# Changing a nanobody against a Legionella phospholipid binding protein

Target, Legionella phospholipid binding protein: MRINLFRKLFLTMIFTLLMGCQGYNAAGGIFNFPLQSSDESLQAAVSETLRNHKLLRDAPLHVEVANGVVYLSGYVKTIRQSDTAAELAGKINGVKYVQNDIVVRK

Starting nanobody, numbered sequentially: EVQLVESGGGLVQPGGSLTLSCAASGSTFTDYNMAWYRQAPGKKRELVAGIFSDGDTLYMDSVKGRFTISRDNAKNSVYLQMNSLRAEDTAVYYCAAQPKDIPYISPSLSYWGQGTLVTVSS

This is the structural model for those sequences.
């Protein structure tokens, strides 16, 4: 039963990859294991949140995340836009600090 | 409501160490996230390190590995151990407290101490 053994080995390998997020702290990607760090997930969540907000979606903003710190940069026209971006970023679960380096240009 | 008093600043040589202390009063200390900020002449105030009410810590990259923040809830105090000091660490250091129901460290939502000067010079 060489083909059945091959299929079982292949399925076991795939199962191990899918279960890797609990077993060895390194797996991610389309298999729902953590190929993305928590920082990458925060970066995506912050970026999506800012893009979906009507005050900010047209502003050229950039988001980087490292060790739970969100770094905001880019340009807005008003102080309210800059403050709104920092507040929205800070409320996302897992964010520890927001470094707001957004430049306000009228 | 919460009052913060920093101490422990001074003059130190490059490579030296200092410990800053911040005593809190006037409120329940365990209801606050605590942080140390610094401001060098002509520069914006910047976060150095934070410690949440649950004991989780945060360090900015410029001090990671050299500085250690800690809190002692029995003494209503937060500390900053500063090792391997460099000239660029010269600043007024401020203790800050913010309510723990704010889930991130924010300078605009903080109560502030008076500051303590740290000078790193040969």
């Amino acid at each position: 039963m060489r083909i059945n053994l091959f299929r079982k080995l292949f399925l076991t390998m795939i199962f191990t990859l899918l279960m890797g997020c609990q077993g060895y702290n390194a797996a991610g990607g389309i298999f729902n294991f953590p190929l993305q760090s928590s920082d990458e997930s925060l970066q995506a969540a912050v970026s999506e949140t800012l893009r979906n907000h009507k005050l900010l979606r047209d502003a050229p903003l950039h988001v980087e995340v490292a060790n739970g710190v969100v770094y905001l940069s880019g340009y807005v026209k008003t102080i309210r836009q800059s403050d709104t971006a920092a507040e929205l970023a800070g409320k996302i679960n897992g964010v520890k600090y927001v470094q707001n380096d957004i430049v306000v240009r009228k | 409501e919460v009052q913060l008093v920093e101490s422990g600043g001074g003059l130190v040589q490059p490579g030296g160490s200092l410990t800053l202390s911040c005593a809190a009063s006037g409120s329940t200390f365990t209801d606050y996230n605590m942080a140390w900020y610094r401001q060098a002449p002509g520069k914006k105030r910047e976060l150095v390190a934070g410690i949440f009410s649950d004991g989780d810590t945060l360090y900015m990259d410029s001090v990671k590995g050299r500085f250690t923040i800690s809190r002692d809830n029995a003494k209503n105090s937060v500390y900053l151990q500063m090792n391997s000091l460099r000239a660029e660490d010269t600043a007024v250091y401020y203790c800050a407290a913010q309510p723990k129901d704010i889930p991130y460290i924010s300078p605009s939502l903080s109560y502030w101490g008076q500051g303590t000067l740290v000078t790193v010079s040969s």

All structures here are modeled, so every effect on binding is a prediction, not a measurement.

## D56T and Y104I

Q: What do D56T in the nanobody's CDR2 and Y104I in its CDR3 do?

A: The pair is predicted to be harmless but no improvement, so the start remains the working design. Thr56 loses aspartate's salt bridge to target Lys96. Ile104 keeps tyrosine's contacts with target Gly90 and Lys96 and adds Val95 and Tyr97, perhaps compensating.

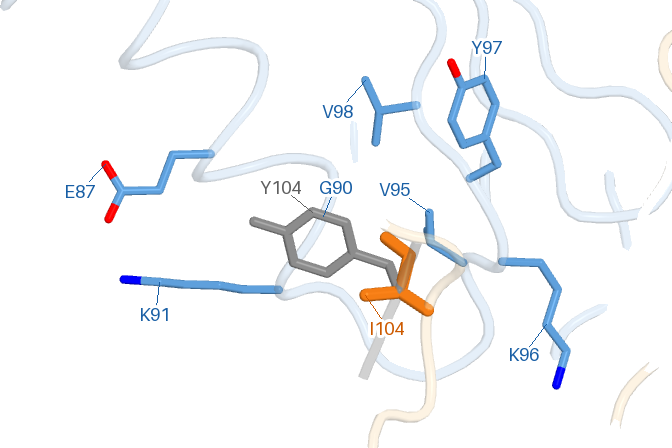
Y104I near target Gly90 and Val95 to Val98, with the old side chain gray, the new orange and the target blue. Dashes in these pictures mark polar contacts in a single prediction; the text counts only contacts that most of the models share.

## F52E and P107R

Q: How does the binder fare with the charges of F52E and P107R?

A: It is expected to be a weaker binder. Phe52 lay against target Lys96 and Pro107 grazed target Tyr97, but the variant cannot be placed reliably. Glutamate may be a poor substitute for a ring against lysine's hydrocarbon stem.

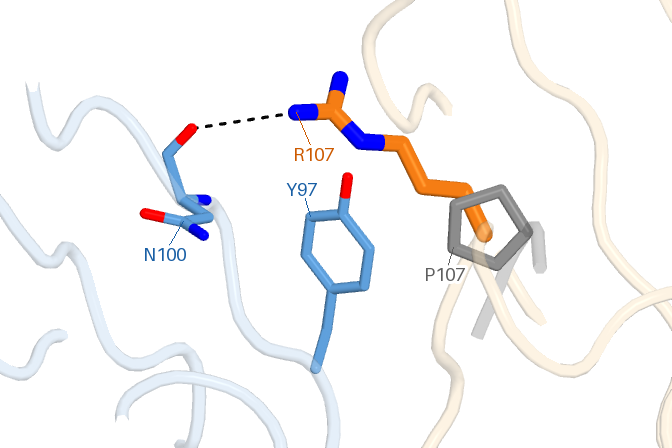
P107R beside target Tyr97 and Asn100.

## P103G and S108E

Q: What follows from P103G and S108E in CDR3?

A: These changes are expected to help, and both enter the working design. Position 103 only brushes target Val95 before and after, and 108 makes no lasting contact. The contacts do not explain the gain, though glycine may let the loop settle more freely.

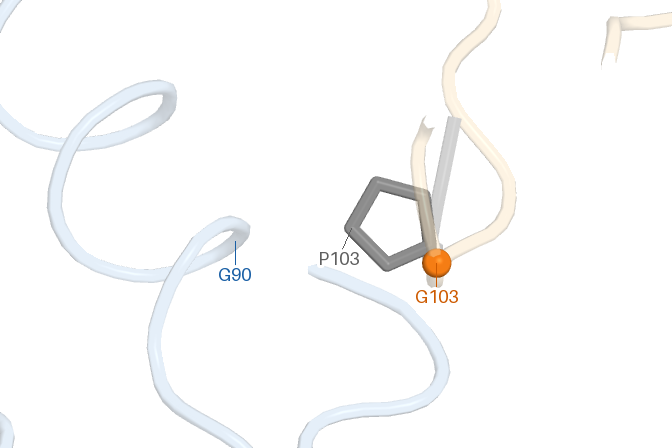
P103G near target Gly90.

## T30S and Q98T

Q: Do T30S in CDR1 and Q98T in CDR3 matter?

A: Together they are predicted to strengthen binding greatly, and both are kept. Neither position steadily touches the target in either form, but binder Pro107 now rests against target Tyr97. An indirect effect on loop shape is plausible, with neither change separately creditable.

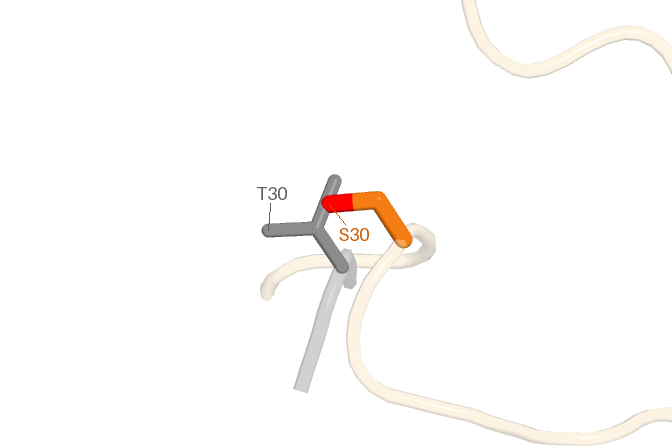
T30S, with no target residue near enough to draw.

## G103F and I105D

Q: What happens when CDR3 takes G103F and I105D?

A: This step is expected to hurt badly, and no dependable pose emerges. Gly103 merely skimmed target Val95, whereas Ile105 shared a backbone hydrogen bond with target Lys96 and leaned on Tyr97. Aspartate probably suits that aromatic surface poorly, and phenylalanine may constrain the loop.

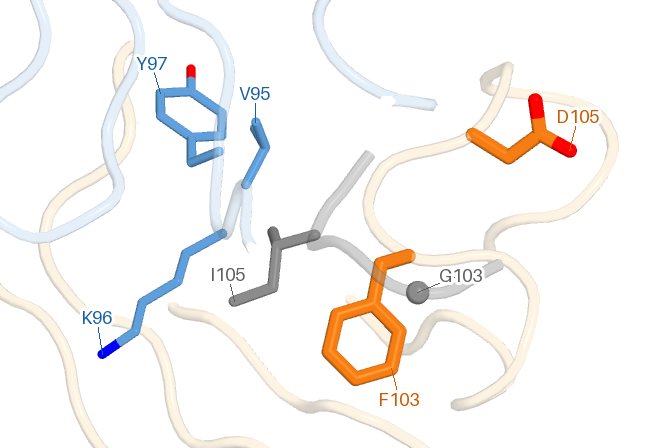
I105D and G103F overlaid on the earlier pose, beside target Val95, Lys96 and Tyr97.

## F52S and Y104T

Q: How do the smaller, polar side chains of F52S and Y104T compare?

A: They are predicted to be very harmful. Both binder rings lay against target Lys96, and Tyr104 also met target Gly90. Without them the binding position is uncertain, perhaps because short hydroxyl side chains cover too little surface.

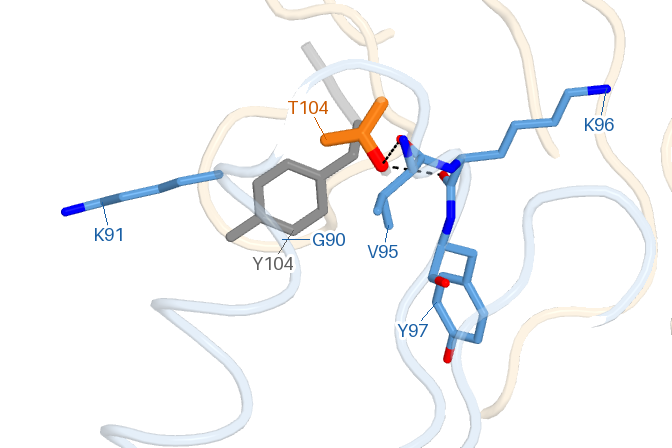
Y104T near target Gly90, Lys96 and Tyr97.

## I102T and G103K

Q: What is the effect of I102T and G103K in CDR3?

A: The pair is predicted to weaken binding. Position 102 still has no stable contact and 103 still grazes target Val95, so contacts offer no explanation. Losing glycine's flexibility may contribute.

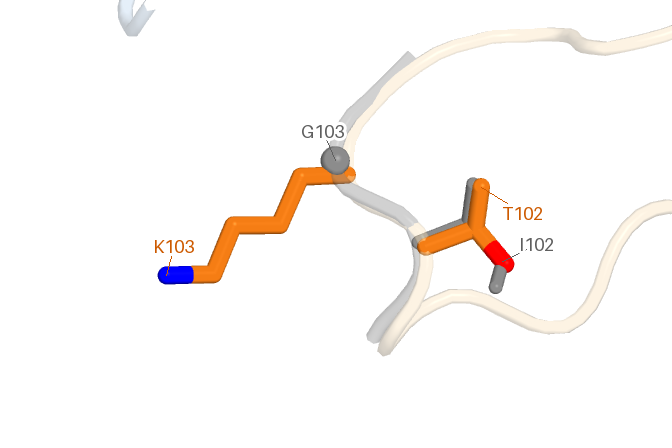
G103K and I102T, with no target residue in drawing range.

## L58F and Y104R

Q: Where do L58F in CDR2 and Y104R in CDR3 lead?

A: The variant is expected to be a weaker binder. Phe58 retains leucine's contacts with target Val69 and Lys96 and adds Tyr97. Arg104 keeps tyrosine's partners and hydrogen-bonds to the target's Gly90 backbone. However, binder Ile105 loses its packing against target Tyr97, which may outweigh these additions.

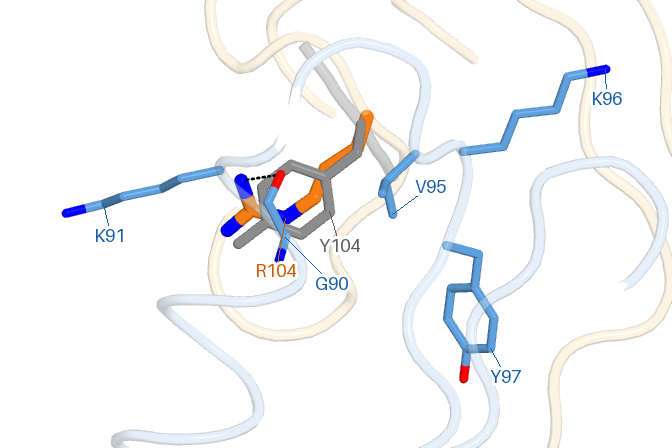
Y104R beside target Gly90, Lys91 and Lys96.

## F52D and T57D

Q: What comes of adding acids to CDR2 through F52D and T57D?

A: Doing so is predicted to weaken binding sharply. Asp52 loses the ring's contact with target Lys96, position 57 still only brushes that lysine, and binder Asp56 loses its salt bridge. Clustered negative charges may disturb the loop.

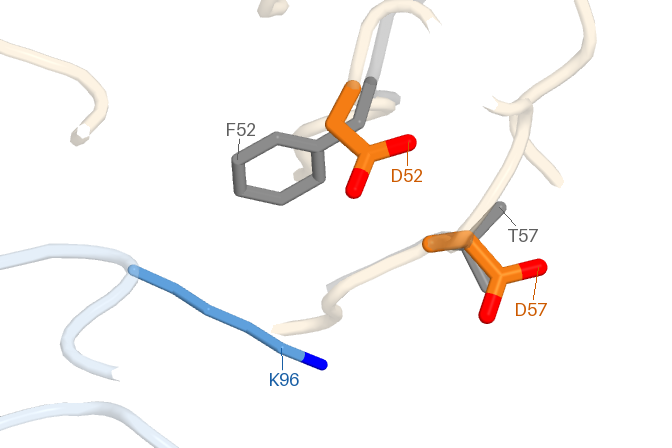
F52D and T57D near target Lys96.

## D56S and I105W

Q: How do D56S and I105W affect the binder?

A: They are expected to hurt considerably. Ser56 gives up the salt bridge to target Lys96. Trp105 preserves the backbone hydrogen bond but lies against that lysine instead of target Tyr97, suggesting that it fits isoleucine's space poorly.

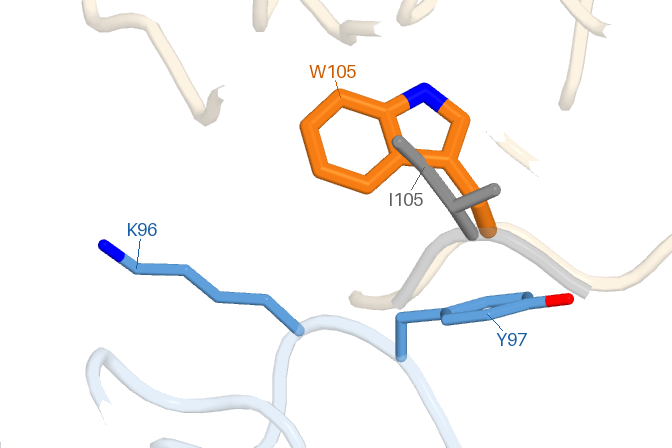
I105W beside target Lys96 and Tyr97.

## I102S and G103P

Q: What if I102S accompanies G103P, which restores CDR3's original proline?

A: The combination is predicted to be very harmful, leaving no trustworthy pose. Ile102 had no lasting target contact and Gly103 hardly reached target Val95, so the cause may be loop shape, which proline restricts.

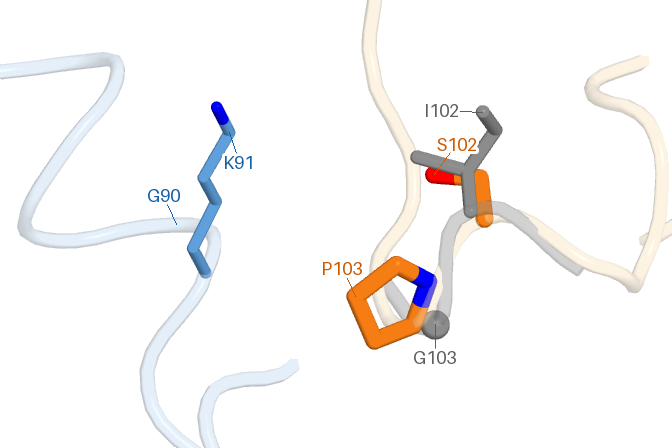
G103P and I102S near target Gly90 and Lys91.

## F52H and Y104N

Q: What do F52H and Y104N mean for binding?

A: This design is expected to be a much weaker binder, and its placement is unresolved. Histidine and asparagine are smaller and more polar than the binder rings they replace, and probably pack less well around target Lys96 and Gly90.

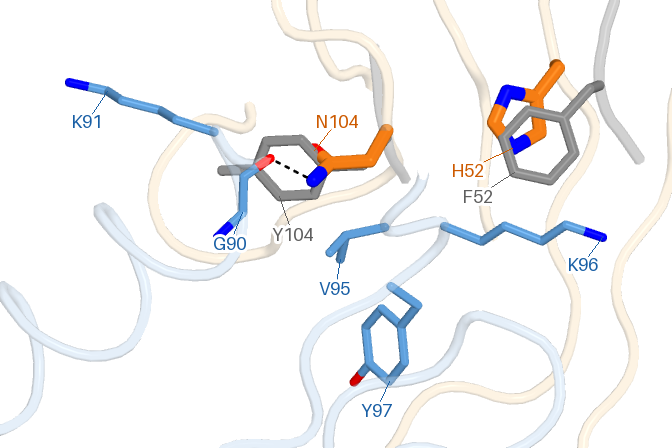
Y104N and F52H near target Gly90, Lys96 and Tyr97.

## D56Y and I105H

Q: How does the binder respond to the rings of D56Y and I105H?

A: They are predicted to weaken binding greatly, with no reliable arrangement found. Tyrosine lacks the charge that paired Asp56 with target Lys96, and histidine may not reproduce Ile105's nonpolar fit against target Tyr97.

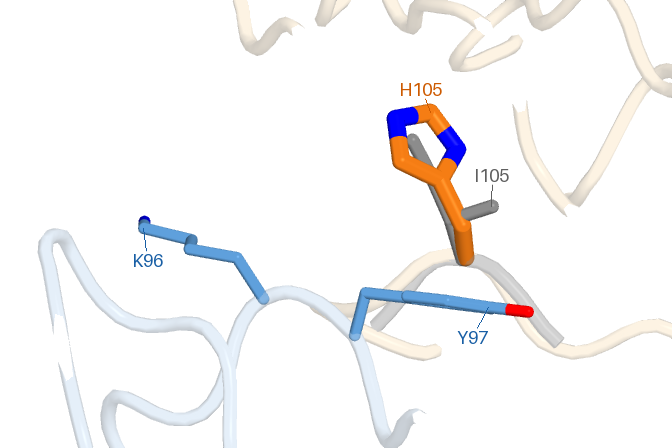
I105H beside target Lys96 and Tyr97.

## Y104R and P107E

Q: What do opposite charges in CDR3, Y104R and P107E, bring?

A: This step is expected to hurt. Arg104 again adds a hydrogen bond to the target's Gly90 backbone, and binder Lys44 gains one to the target's Asn100 backbone. Yet Glu107 scarcely reaches target Tyr97, where proline rested, and binder Leu58 leaves target Lys96. Lost packing may count for more.

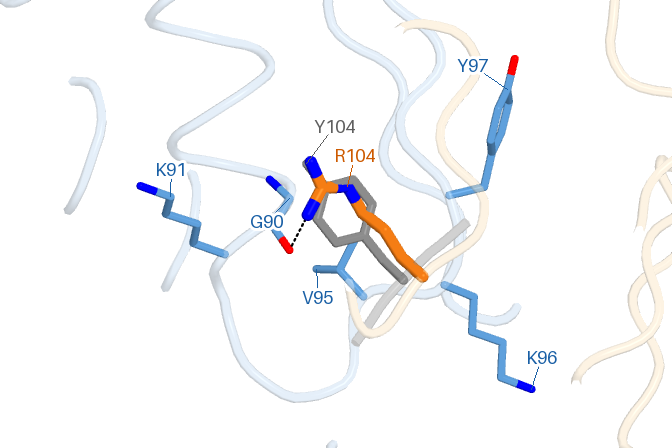
Y104R near target Gly90, Lys96 and Tyr97.

## F52G and Y104A

Q: What results from trimming binder side chains with F52G and Y104A?

A: The trimming is predicted to be very harmful. Gly52 loses target Lys96, while Ala104 touches target Gly90, Val95 and Lys96 and forms a backbone hydrogen bond with Gly90. The pose shifts, separating binder Met60 from target Val69 and Tyr71, and binder Pro107 from target Tyr97. The rings may help orient the nanobody.

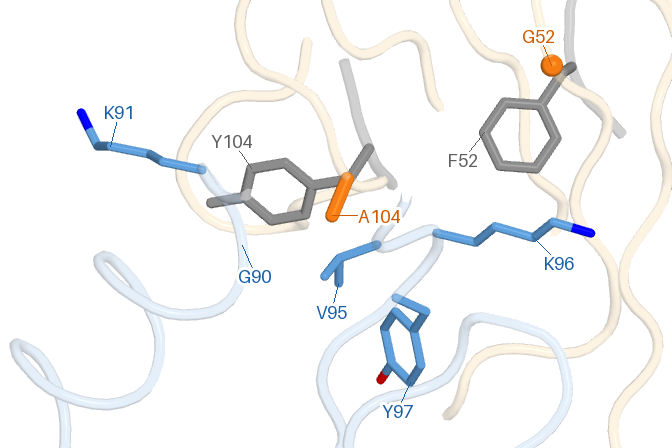
Y104A and F52G near target Gly90, Val95 and Lys96.

## L58N and P107N

Q: How do the binder's new amides in L58N and P107N fare?

A: They are expected to hurt greatly. Asn58 trades target Val69 and Lys96 for Tyr97 and a hydrogen bond to the Asn67 backbone. Asn107 leaves target Tyr97 for Gln99 and bonds to the Val98 and Asn100 backbones. The shifted nanobody gains other contacts, but its Met60 loses target Val69 and Tyr71. Polar bonds seemingly cannot replace that hydrophobic packing.

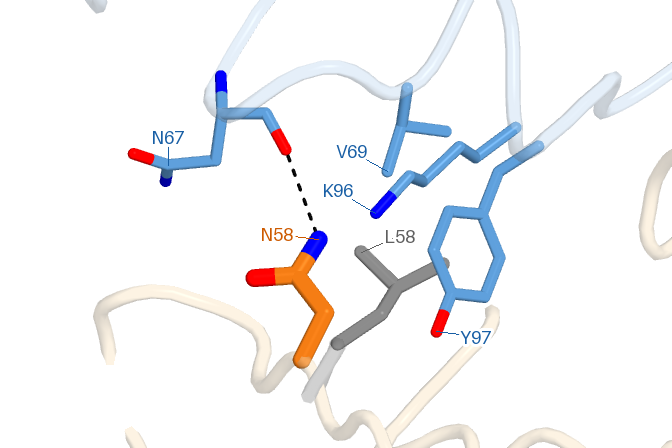
L58N beside target Asn67, Val69, Lys96 and Tyr97.

## The resulting design

The best design carries T30S, Q98T, P103G and S108E: EVQLVESGGGLVQPGGSLTLSCAASGSTFSDYNMAWYRQAPGKKRELVAGIFSDGDTLYMDSVKGRFTISRDNAKNSVYLQMNSLRAEDTAVYYCAATPKDIGYISPELSYWGQGTLVTVSS

It is expected to be a much stronger binder than the start, though its modeled interface is only moderately certain.

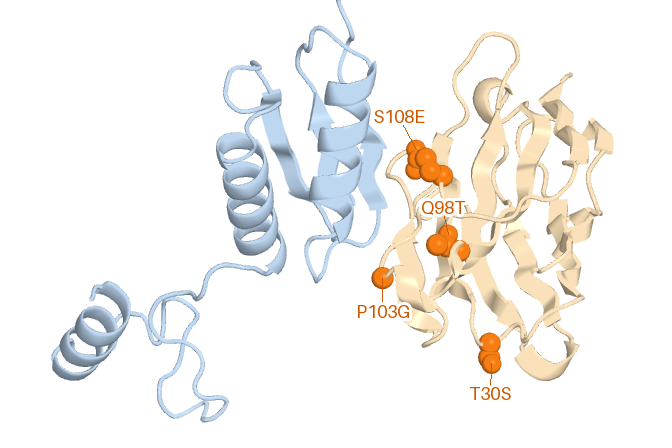
The final complex, target pale blue and binder pale orange, with changed side chains as orange spheres.

## What this target wants

The predictions favor a binder built around target Lys96 and Tyr97. The lysine is met by the binder's acidic Asp56, aromatic Phe52, Ile105 backbone and a bulky residue at 104, tyrosine or possibly isoleucine. Nonpolar binder residues Leu47, Met60, Ile105 and Pro107 cover target Tyr97, while binder Leu58 and Met60 cover target Val69, with Met60 also reaching target Tyr71.

Outside the main contacts, they favor binder Gly103 with Glu108, and Ser30 with Thr98. They disfavor shrinking both rings at 52 and 104, crowding CDR2 with acids, replacing Gly103, or exchanging nonpolar packing for polar contacts. Because changes came in pairs, each single-position preference remains an inference.